Scientist: The target is the ABC transporter domain-containing protein from Eubacteriales.

Target: MIGFEKVSFSYPEREVIRDFSLVIPPGARIALMGPSGCGKTTLLRLLMGLERPAAGKITDPPRPVAAVFQEDRLLSHKTVLQNAALAAHREKEAAALLGRLGLCDVLAEYPAALSGGMKRRVAIVRALCTPAPLLALDEPFNGLDGQAKRQAAALILSEWTGAILLVTHLEEEAALLGAQIVPLKAL

Starting binder: DEEEEKEAYVNQMINVLSQIQKEKGISEEEFDKIADKAIDFLKEATTAEEAIEKAYELIKTEFKIKKAQ

The predicted pose of the binder on its target:
Amino acid sequence: MIGFEKVSFSYPEREVIRDFSLVIPPGARIALMGPSGCGKTTLLRLLMGLERPAAGKITDPPRPVAAVFQEDRLLSHKTVLQNAALAAHREKEAAALLGRLGLCDVLAEYPAALSGGMKRRVAIVRALCTPAPLLALDEPFNGLDGQAKRQAAALILSEWTGAILLVTHLEEEAALLGAQIVPLKAL
Amino acid sequence: DEEEEKEAYVNQMINVLSQIQKEKGISEEEFDKIADKAIDFLKEATTAEEAIEKAYELIKTEFKIKKAQ
Repeated sequence: MIGFEKVSFSYPEREVIRDFSLVIPPGARIALMGPSGCGKTTLLRLLMGLERPAAGKITDPPRPVAAVFQEDRLLSHKTVLQNAALAAHREKEAAALLGRLGLCDVLAEYPAALSGGMKRRVAIVRALCTPAPLLALDEPFNGLDGQAKRQAAALILSEWTGAILLVTHLEEEAALLGAQIVPLKAL
Repeated sequence: DEEEEKEAYVNQMINVLSQIQKEKGISEEEFDKIADKAIDFLKEATTAEEAIEKAYELIKTEFKIKKAQ
């Protein structure tokens, strides 16, 4: 099973994660919640292999991880459709999902023509088109109004069958995805 | 399938690059350039594991070079 087994991690000046354990069963929906700076994004980076644990281990590391980060960027020289379907054989699927999020009229546009909320929805579709055992969502609904948030959450639930690891500060968002809340403490 | 697996890593590479870019503050043009190079490594590799290792090393090298200059 995917998980953290007694994981610790420090940046040079600061301990961030201490003796953290979590098991993520197949199809589980989990929301990490805690104060700013408590290590939520660091745990996602550890799962993706960007950081290595100082102690403990990542069990059954997901390969790959489909992800939406708050600061994700689109490639400015590719169209909306090209960004959502970087894997070429998924263009029809990506176009359908983009249409379900209200973006069918901008498929040929470039990211410079999109609002922040529209770019967020493109990034969500891009992640959903990634075949992976885990979907990692780091504040994925930031910048979306209530209707767009509900539409995006509904799409994730209908299209994603793997595990979901959500990082959020809002219990409402955990509830929208039916995710079990796991609180994190700041060190 | 190897090709499908490699393509699934393309999106992960973009996510990793975005995280590093946030920390280092590179320009939009440099982001696109590095992303294209990483995608090219994925296309040219014989296995997904090889492609990922080379793309991560590219990203780390590009950011180290930029930081030093």

Every structure here, and every statement about binding, is a computed prediction and not a measurement. The first mutant carries Ala8 to Gly, in the binder's helix 1. Which way does that substitution shift affinity?

Colleague: Upward; predicted affinity rises, so Gly8 joins the baseline. Ala8 packs on the target's Pro64 and Pro131, while Gly8 only grazes that area. Nearby, the binder's Glu4 now packs on Pro131, and Glu7 gives up a hydrogen bond to His89 and packs on Ala88. Losing contact at position 8 yet gaining overall suggests that this spot is tight and suits the smallest residue.

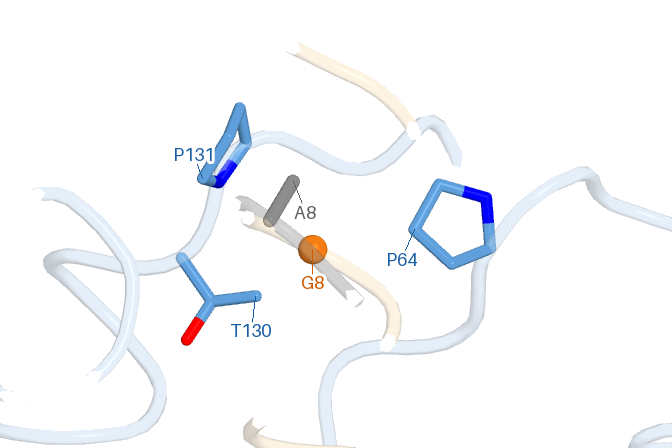
Ala8 to Gly, with the old side chain in gray, the new residue in orange and the target's Pro64, Thr130 and Pro131 in blue. Throughout, dashed lines are the polar contacts of just the one model drawn; the text follows the consensus of the predictions, so the two can differ.

Scientist: Next is a double mutant in helix 1: Glu7 to Arg and Gln19 to Glu. How does it bind compared with the baseline?

Colleague: About as well, by prediction, so the baseline keeps Glu7 and Gln19. Arg7's side chain hydrogen-bonds to the target backbone at Ala87 and packs on Ala87, His89 and Pro131. Glu19 forms a salt bridge with the target's Arg45 and packs on Leu50 and Phe69, where Gln19 packs on Phe69 alone. Against that, the binder's Val10 loses Ala87 and Asn15 loses Phe69. Gains and losses may simply offset each other.

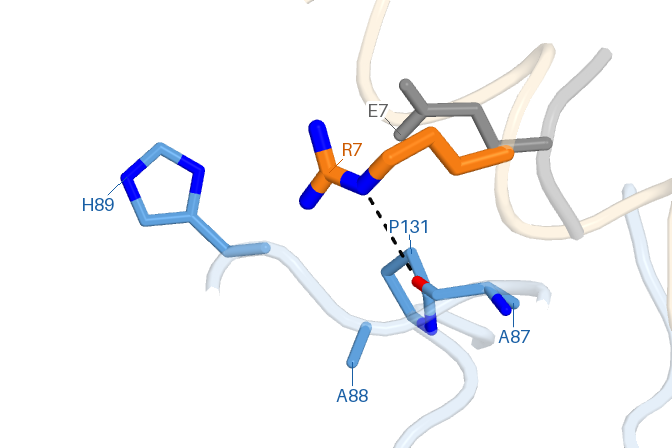
Glu7 to Arg, near the target's Ala87, Ala88, His89 and Pro131.

Scientist: Does Glu28 to Asp, in helix 2, improve recognition of the target?

Colleague: No; predicted recognition is essentially unaffected, and Glu28 stays. Glu28 packs on the target's Ser76. Asp28 trades that for a salt bridge with Arg73. Both residues are acids, so the charge facing the target is the same, which may be why the swap matters so little on its own.

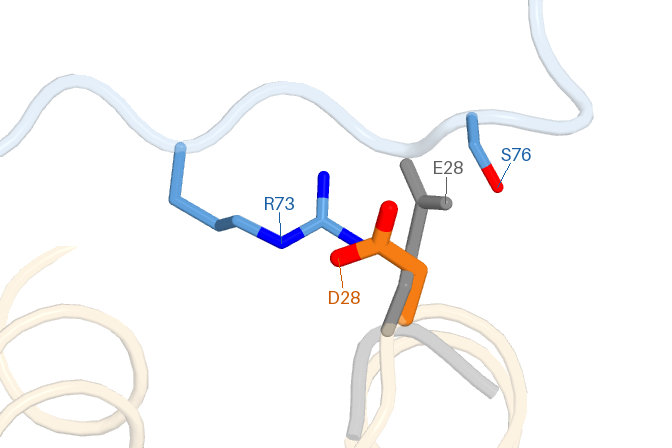
Glu28 to Asp, near the target's Arg73 and Ser76.

Scientist: Now two neighbors in helix 1 change together, Val10 to Ile and Asn11 to Ser. Which way does affinity move?

Colleague: Upward, according to the prediction, and both substitutions enter the baseline. Ile10 still packs on the target's Leu86, though the contact with Ala87 goes. Asn11's side chain hydrogen-bonds to the backbone of Ala67 and packs on Thr130; Ser11 keeps the packing and hydrogen-bonds to Thr130 instead. The binder's Glu7 also picks up a hydrogen bond to His89, a salt bridge with Arg90 and packing on Pro131, while leaving Ala88. A larger greasy side chain plausibly suits Leu86, but this mutant can't divide the credit between the two substitutions.

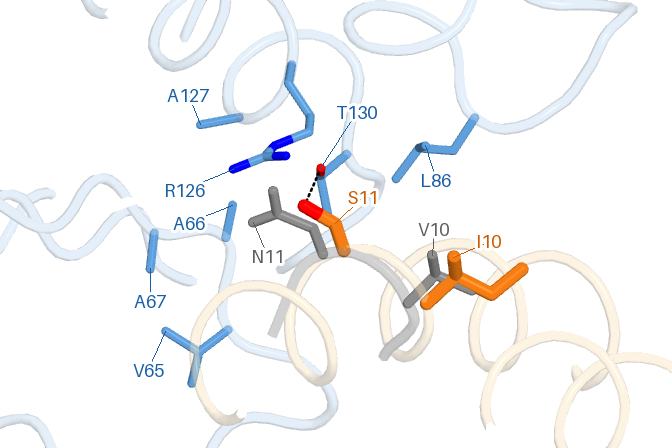
Asn11 to Ser and Val10 to Ile, near the target's Val65, Ala66, Ala67, Leu86, Arg126, Ala127 and Thr130.

Scientist: With Ile10 and Ser11 in place, Glu28 to Asp can be asked again. How does that mutant compare with the new baseline?

Colleague: It is predicted to bind about equally well, so Glu28 stays. Asp28 again swaps packing on Ser76 for a salt bridge with Arg73. This time the binder's Ser18 loses its packing on the target's Asp72, and Lys22 loses its salt bridge with Glu71. One ionic pair gained for another lost could well come out even.

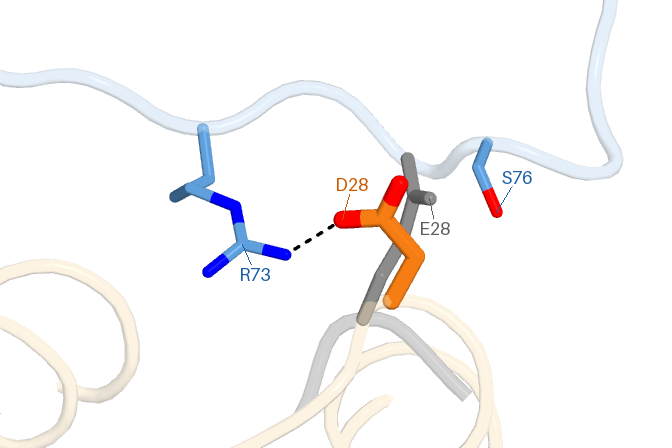
Glu28 to Asp, near the target's Arg73 and Ser76.

Scientist: Near the start of helix 1, does Glu4 to His improve recognition?

Colleague: No; the model sees recognition as much the same, and Glu4 remains. Glu4 makes a salt bridge with the target's Arg90 and packs on Pro131. His4 loses the salt bridge and keeps only a light touch on Pro131. The binder's Glu7 already pairs with Arg90 in the baseline and now packs on it too, so Arg90 probably still has enough acidic company.

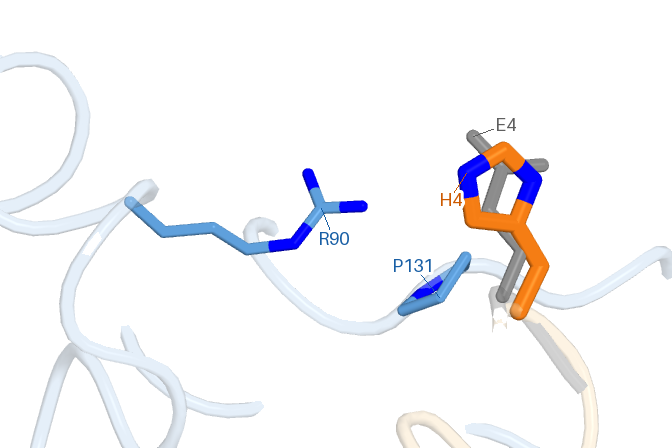
Glu4 to His, near the target's Arg90 and Pro131.

Scientist: The next mutant pairs Ile10 to Leu in helix 1 with Ala35 to His in helix 2. In which direction does affinity go?

Colleague: Sharply downward, by prediction, and neither substitution is kept. The model no longer settles on a reliable way of docking the binder, so there are no new contacts to read. In the baseline, Ile10 packs on the target's Leu86 and Ala35 lightly touches Leu75. Leucine is close to isoleucine in size and greasiness, so the bulkier, polar histidine may be the greater disturbance, but the two were never separated.

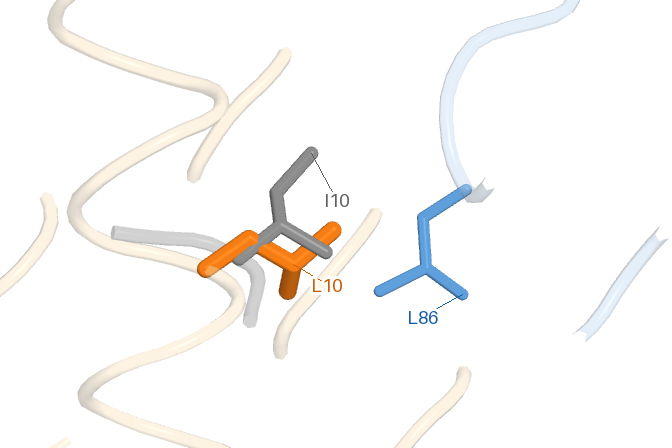
Ile10 to Leu, laid onto the earlier design's pose, near the target's Leu86.

Scientist: Gln19 to Glu comes back, this time alone. How does it bind relative to the baseline?

Colleague: Just about the same, as far as the prediction can tell, so Gln19 stays. Gln19 packs on the target's Phe69 and hydrogen-bonds to Glu71. Glu19 keeps Phe69 and gains a salt bridge with Arg45, but it also sits near Asp138, which carries the same charge. Elsewhere, the binder's Ile14 packs on Leu75 and the backbone of Ile26 hydrogen-bonds to Arg73, while Lys22 loses its salt bridge with Glu71. Attraction to Arg45 may be partly spent on repulsion from Asp138.

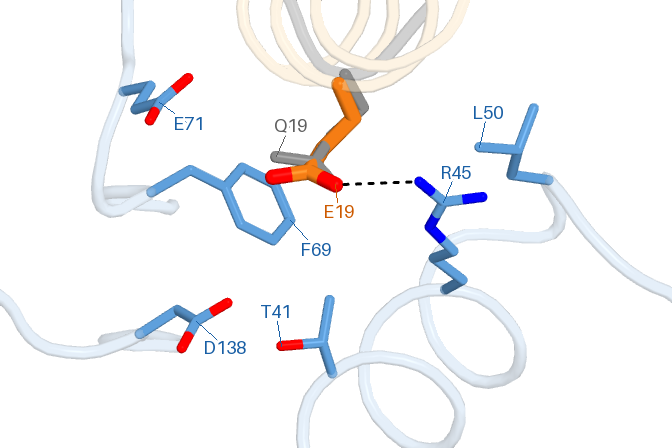
Gln19 to Glu, near the target's Thr41, Arg45, Leu50, Phe69, Glu71 and Asp138.

Scientist: A triple mutant in helix 1 follows: Glu7 to Ile, Gly8 to Phe and Ser11 to Glu. Does it improve recognition?

Colleague: No, recognition is predicted to be far worse, and all three are dropped. Ile7 still packs on the target's Ala87 and His89 but loses the hydrogen bond to His89, the salt bridge with Arg90 and the packing on Pro131. Phe8 packs on Pro64 and Pro131. Glu11 packs on Ala66, Arg126, Ala127 and Thr130, and its side chain hydrogen-bonds to the backbone of Ala67. The binder's Glu4 leaves Pro131 and Asn15 loses its hydrogen bond to Asp72, although Ile14 gains Leu75. Added contact clearly isn't enough here. Phenylalanine's bulk at a spot that favored glycine is a likely problem, but the blame can't be assigned.

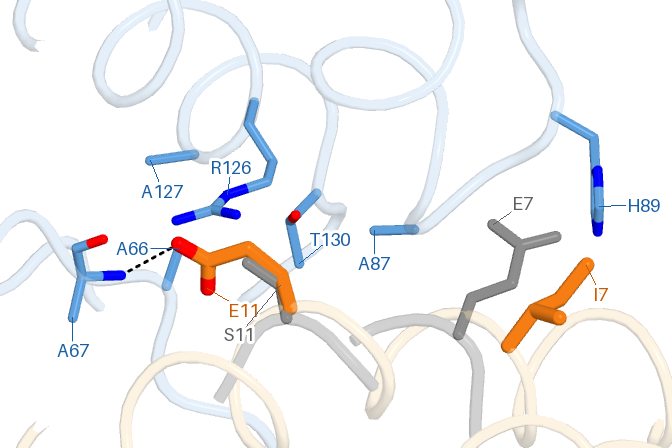
Ser11 to Glu and Glu7 to Ile, near the target's Ala66, Ala67, Ala87, His89, Arg126, Ala127 and Thr130.

Scientist: Three substitutions seen earlier now come together: Glu7 to Arg, Gln19 to Glu and Glu28 to Asp. Where does affinity go?

Colleague: Upward, the prediction says, and all three join the baseline. Arg7 gives up Glu7's bonds to His89 and Arg90, but its side chain hydrogen-bonds to the backbone of Ala87 and it still packs on Ala87 and His89. Glu19 pairs with the target's Arg45 and packs on Leu50 and Phe69. Asp28 pairs with Arg73 and, this time, keeps Ser76. The binder's Ile14 shifts from Leu86 to Leu75 and Arg126, the backbone of Ile26 hydrogen-bonds to Arg73, and Lys22 loses Glu71. Two acids facing two arginines is a sensible charge match. Yet Glu19 and Asp28 each made little difference alone, and Arg7 has not been tried alone, so the gain belongs to the set.

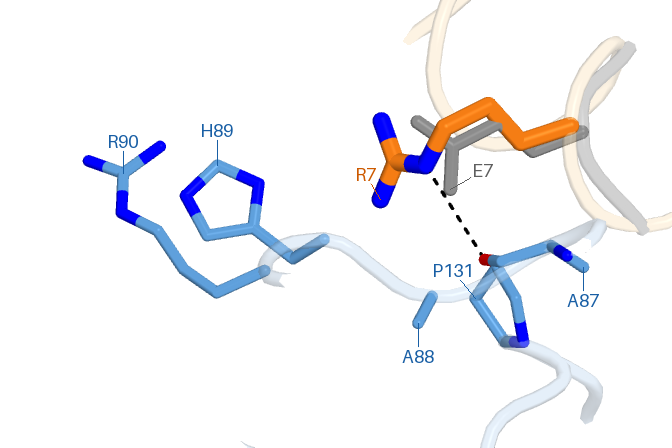
Glu7 to Arg, near the target's Ala87, Ala88, His89, Arg90 and Pro131.

Scientist: How does the mutant with Lys43 to Arg in helix 2 and Thr61 to Glu in helix 3 compare with this baseline?

Colleague: It is expected to bind about the same, so Lys43 and Thr61 stay. Neither position has a lasting contact with the target, before or after. Side chains away from the interface have little direct say in binding, which fits the result.

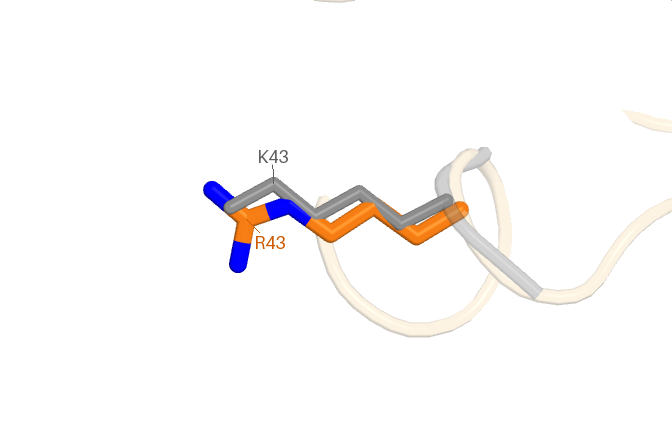
Lys43 to Arg, with no target residue close enough to be drawn.

Scientist: Does recognition improve with Glu5 to Arg in helix 1 plus Glu49 to Asp in helix 3?

Colleague: No; it is predicted to stay about level, and neither is adopted. Glu5 packs on the target's Arg63, whereas Arg5 only brushes Arg63 and Pro64. Asp49 keeps Glu49's salt bridge with Arg63. The binder's Ile14 loses Arg126. The preserved acid at position 49 may be what keeps Arg63 satisfied.

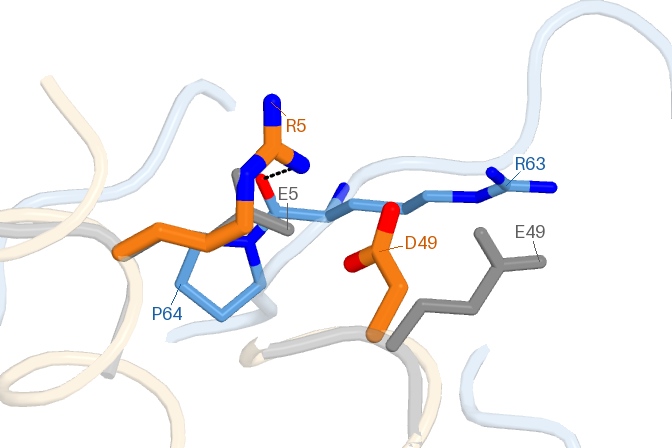
Glu5 to Arg and Glu49 to Asp, near the target's Arg63 and Pro64.

Scientist: And Glu5 to Arg by itself? Which way does it push affinity?

Colleague: Neither way to any real extent, by prediction; Glu5 stays. Arg5's side chain hydrogen-bonds to the backbone of Arg63 in place of Glu5's packing on that residue, and Ile14 again loses Arg126. Arginine facing arginine offers no charge attraction, but the backbone bond may make up for it.

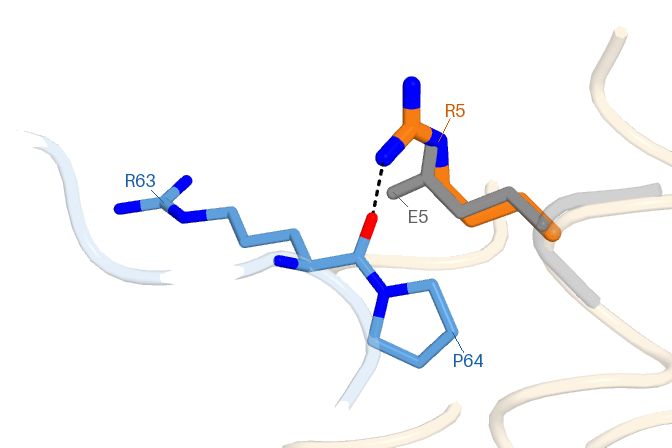
Glu5 to Arg, near the target's Arg63 and Pro64.

Scientist: Then Glu49 to Asp by itself, against the same baseline?

Colleague: The mutant is modelled as binding about as well as the baseline, so Glu49 stays. Asp49 holds the same salt bridge with the target's Arg63, and the binder's Glu5 now forms one with it too. Keeping the negative charge appears to be enough at position 49.

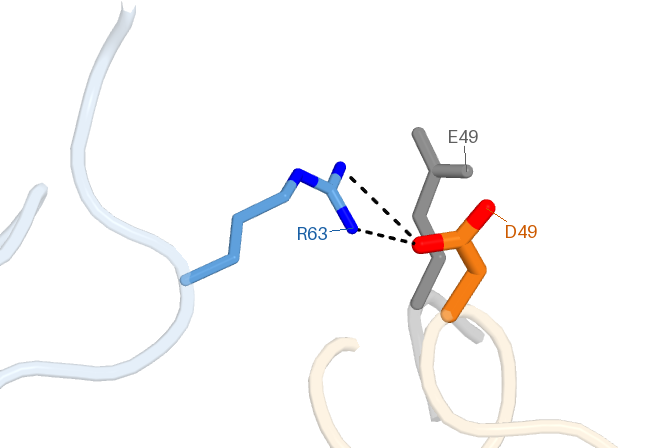
Glu49 to Asp, near the target's Arg63.

Scientist: The next mutant has Arg7 to Gln and Asp28 to Glu. Does that improve recognition?

Colleague: No, predicted recognition worsens, and Arg7 and Asp28 are retained. Gln7 merely skims the target's Ala87 and Ala88, losing the hydrogen bond to the Ala87 backbone and the packing on His89. Glu28 keeps Ser76 but loses the salt bridge with Arg73. Ile14 moves back to Leu86 and away from Arg126. Losing an ionic pair and a polar anchor together plausibly costs affinity, though the shares are unknown.

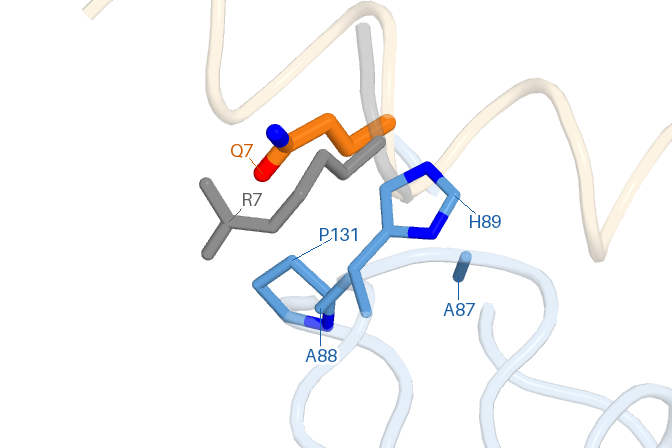
Arg7 to Gln, near the target's Ala87, Ala88, His89 and Pro131.

Scientist: In the middle of helix 1, which way does Val16 to Leu shift affinity?

Colleague: Downward, the model predicts, so Val16 stays. Val16 only lightly touches the target's Met48 and Leu50; Leu16 packs on both more fully, and Ala35 gains Leu75. In exchange, Glu5 loses Arg63 and Ile14 loses Arg126. The contacts don't really explain the drop. Leucine's extra size may be poorly tolerated here, but that is only a guess.

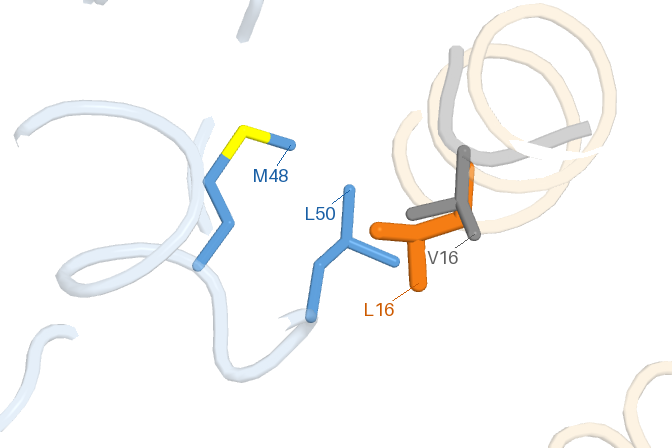
Val16 to Leu, near the target's Met48 and Leu50.

Scientist: The last mutant combines Gly8 to Ala with Ile52 to Val in helix 3. How does it compare with the baseline?

Colleague: It is predicted to bind far more weakly, and neither substitution is kept. Ala8 packs on the target's Pro64 and Pro131, where Gly8 barely makes contact. Meanwhile Glu5 loses Arg63, and Arg7 loses both its hydrogen bond to the Ala87 backbone and its packing on His89. Position 52 has no steady contact with the target in either form. The extra bulk at position 8 is a plausible cause, in line with the first mutant, but a part for Val52 can't be excluded.

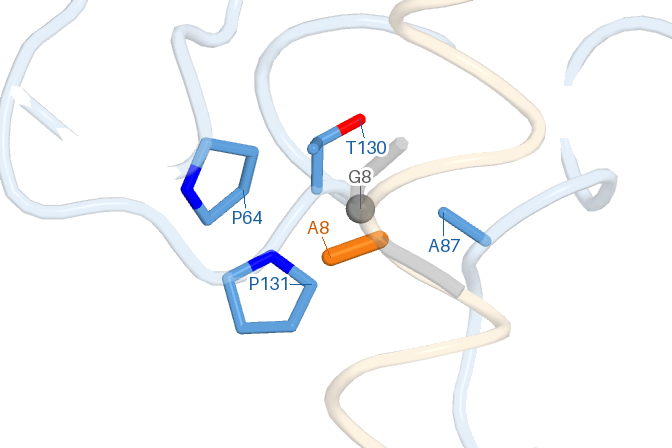
Gly8 to Ala, near the target's Pro64, Ala87, Thr130 and Pro131.

Scientist: So which design ends up best?

Colleague: The baseline that carries Arg7, Gly8, Ile10, Ser11, Glu19 and Asp28. It is predicted to bind far better than the starting binder.

Final design: DEEEEKRGYISQMINVLSEIQKEKGISDEEFDKIADKAIDFLKEATTAEEAIEKAYELIKTEFKIKKAQ

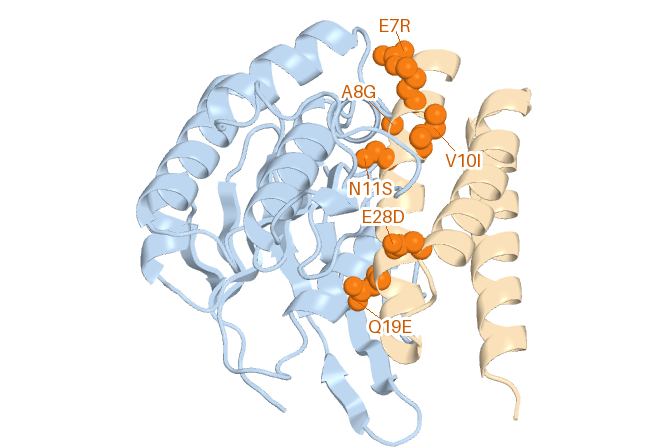
The whole final complex, with the target in pale blue, the binder in pale orange and the side chains that differ from the start as orange spheres.

Scientist: What does this target want from a binder, then?

Colleague: The predictions favor a first helix that carries most of the interface, supported by helix 2 and a few residues of helix 3.

Keep position 8 as small as possible. Glycine beat alanine directly, and both mutants that put bulk back there fell far behind, though each carried other changes.

At position 7, favor arginine, which reaches the Ala87 backbone and His89. Its support comes only from combinations. Acids at 19 and 28 suit the target's Arg45 and Arg73, but neither helped noticeably alone. Position 49 also wants an acid for Arg63, and aspartate serves about as well as glutamate.

Isoleucine at 10, against Leu86, and serine at 11, beside Thr130, arrived together and work as a pair. Keep valine at 16, since leucine looks worse despite fuller contact.

Positions 4 and 5 tolerate change, and 43 and 61 lie off the interface. Gln12, Asn15, Asp32 and Tyr56 hydrogen-bond to the target's backbone and Phe31 packs on Arg73 and Leu75; none was varied, so keeping them is prudent but untested.

Above all, avoid adding bulk just to gain contact: several mutants here touch more of the target at the changed position and are still predicted to bind worse.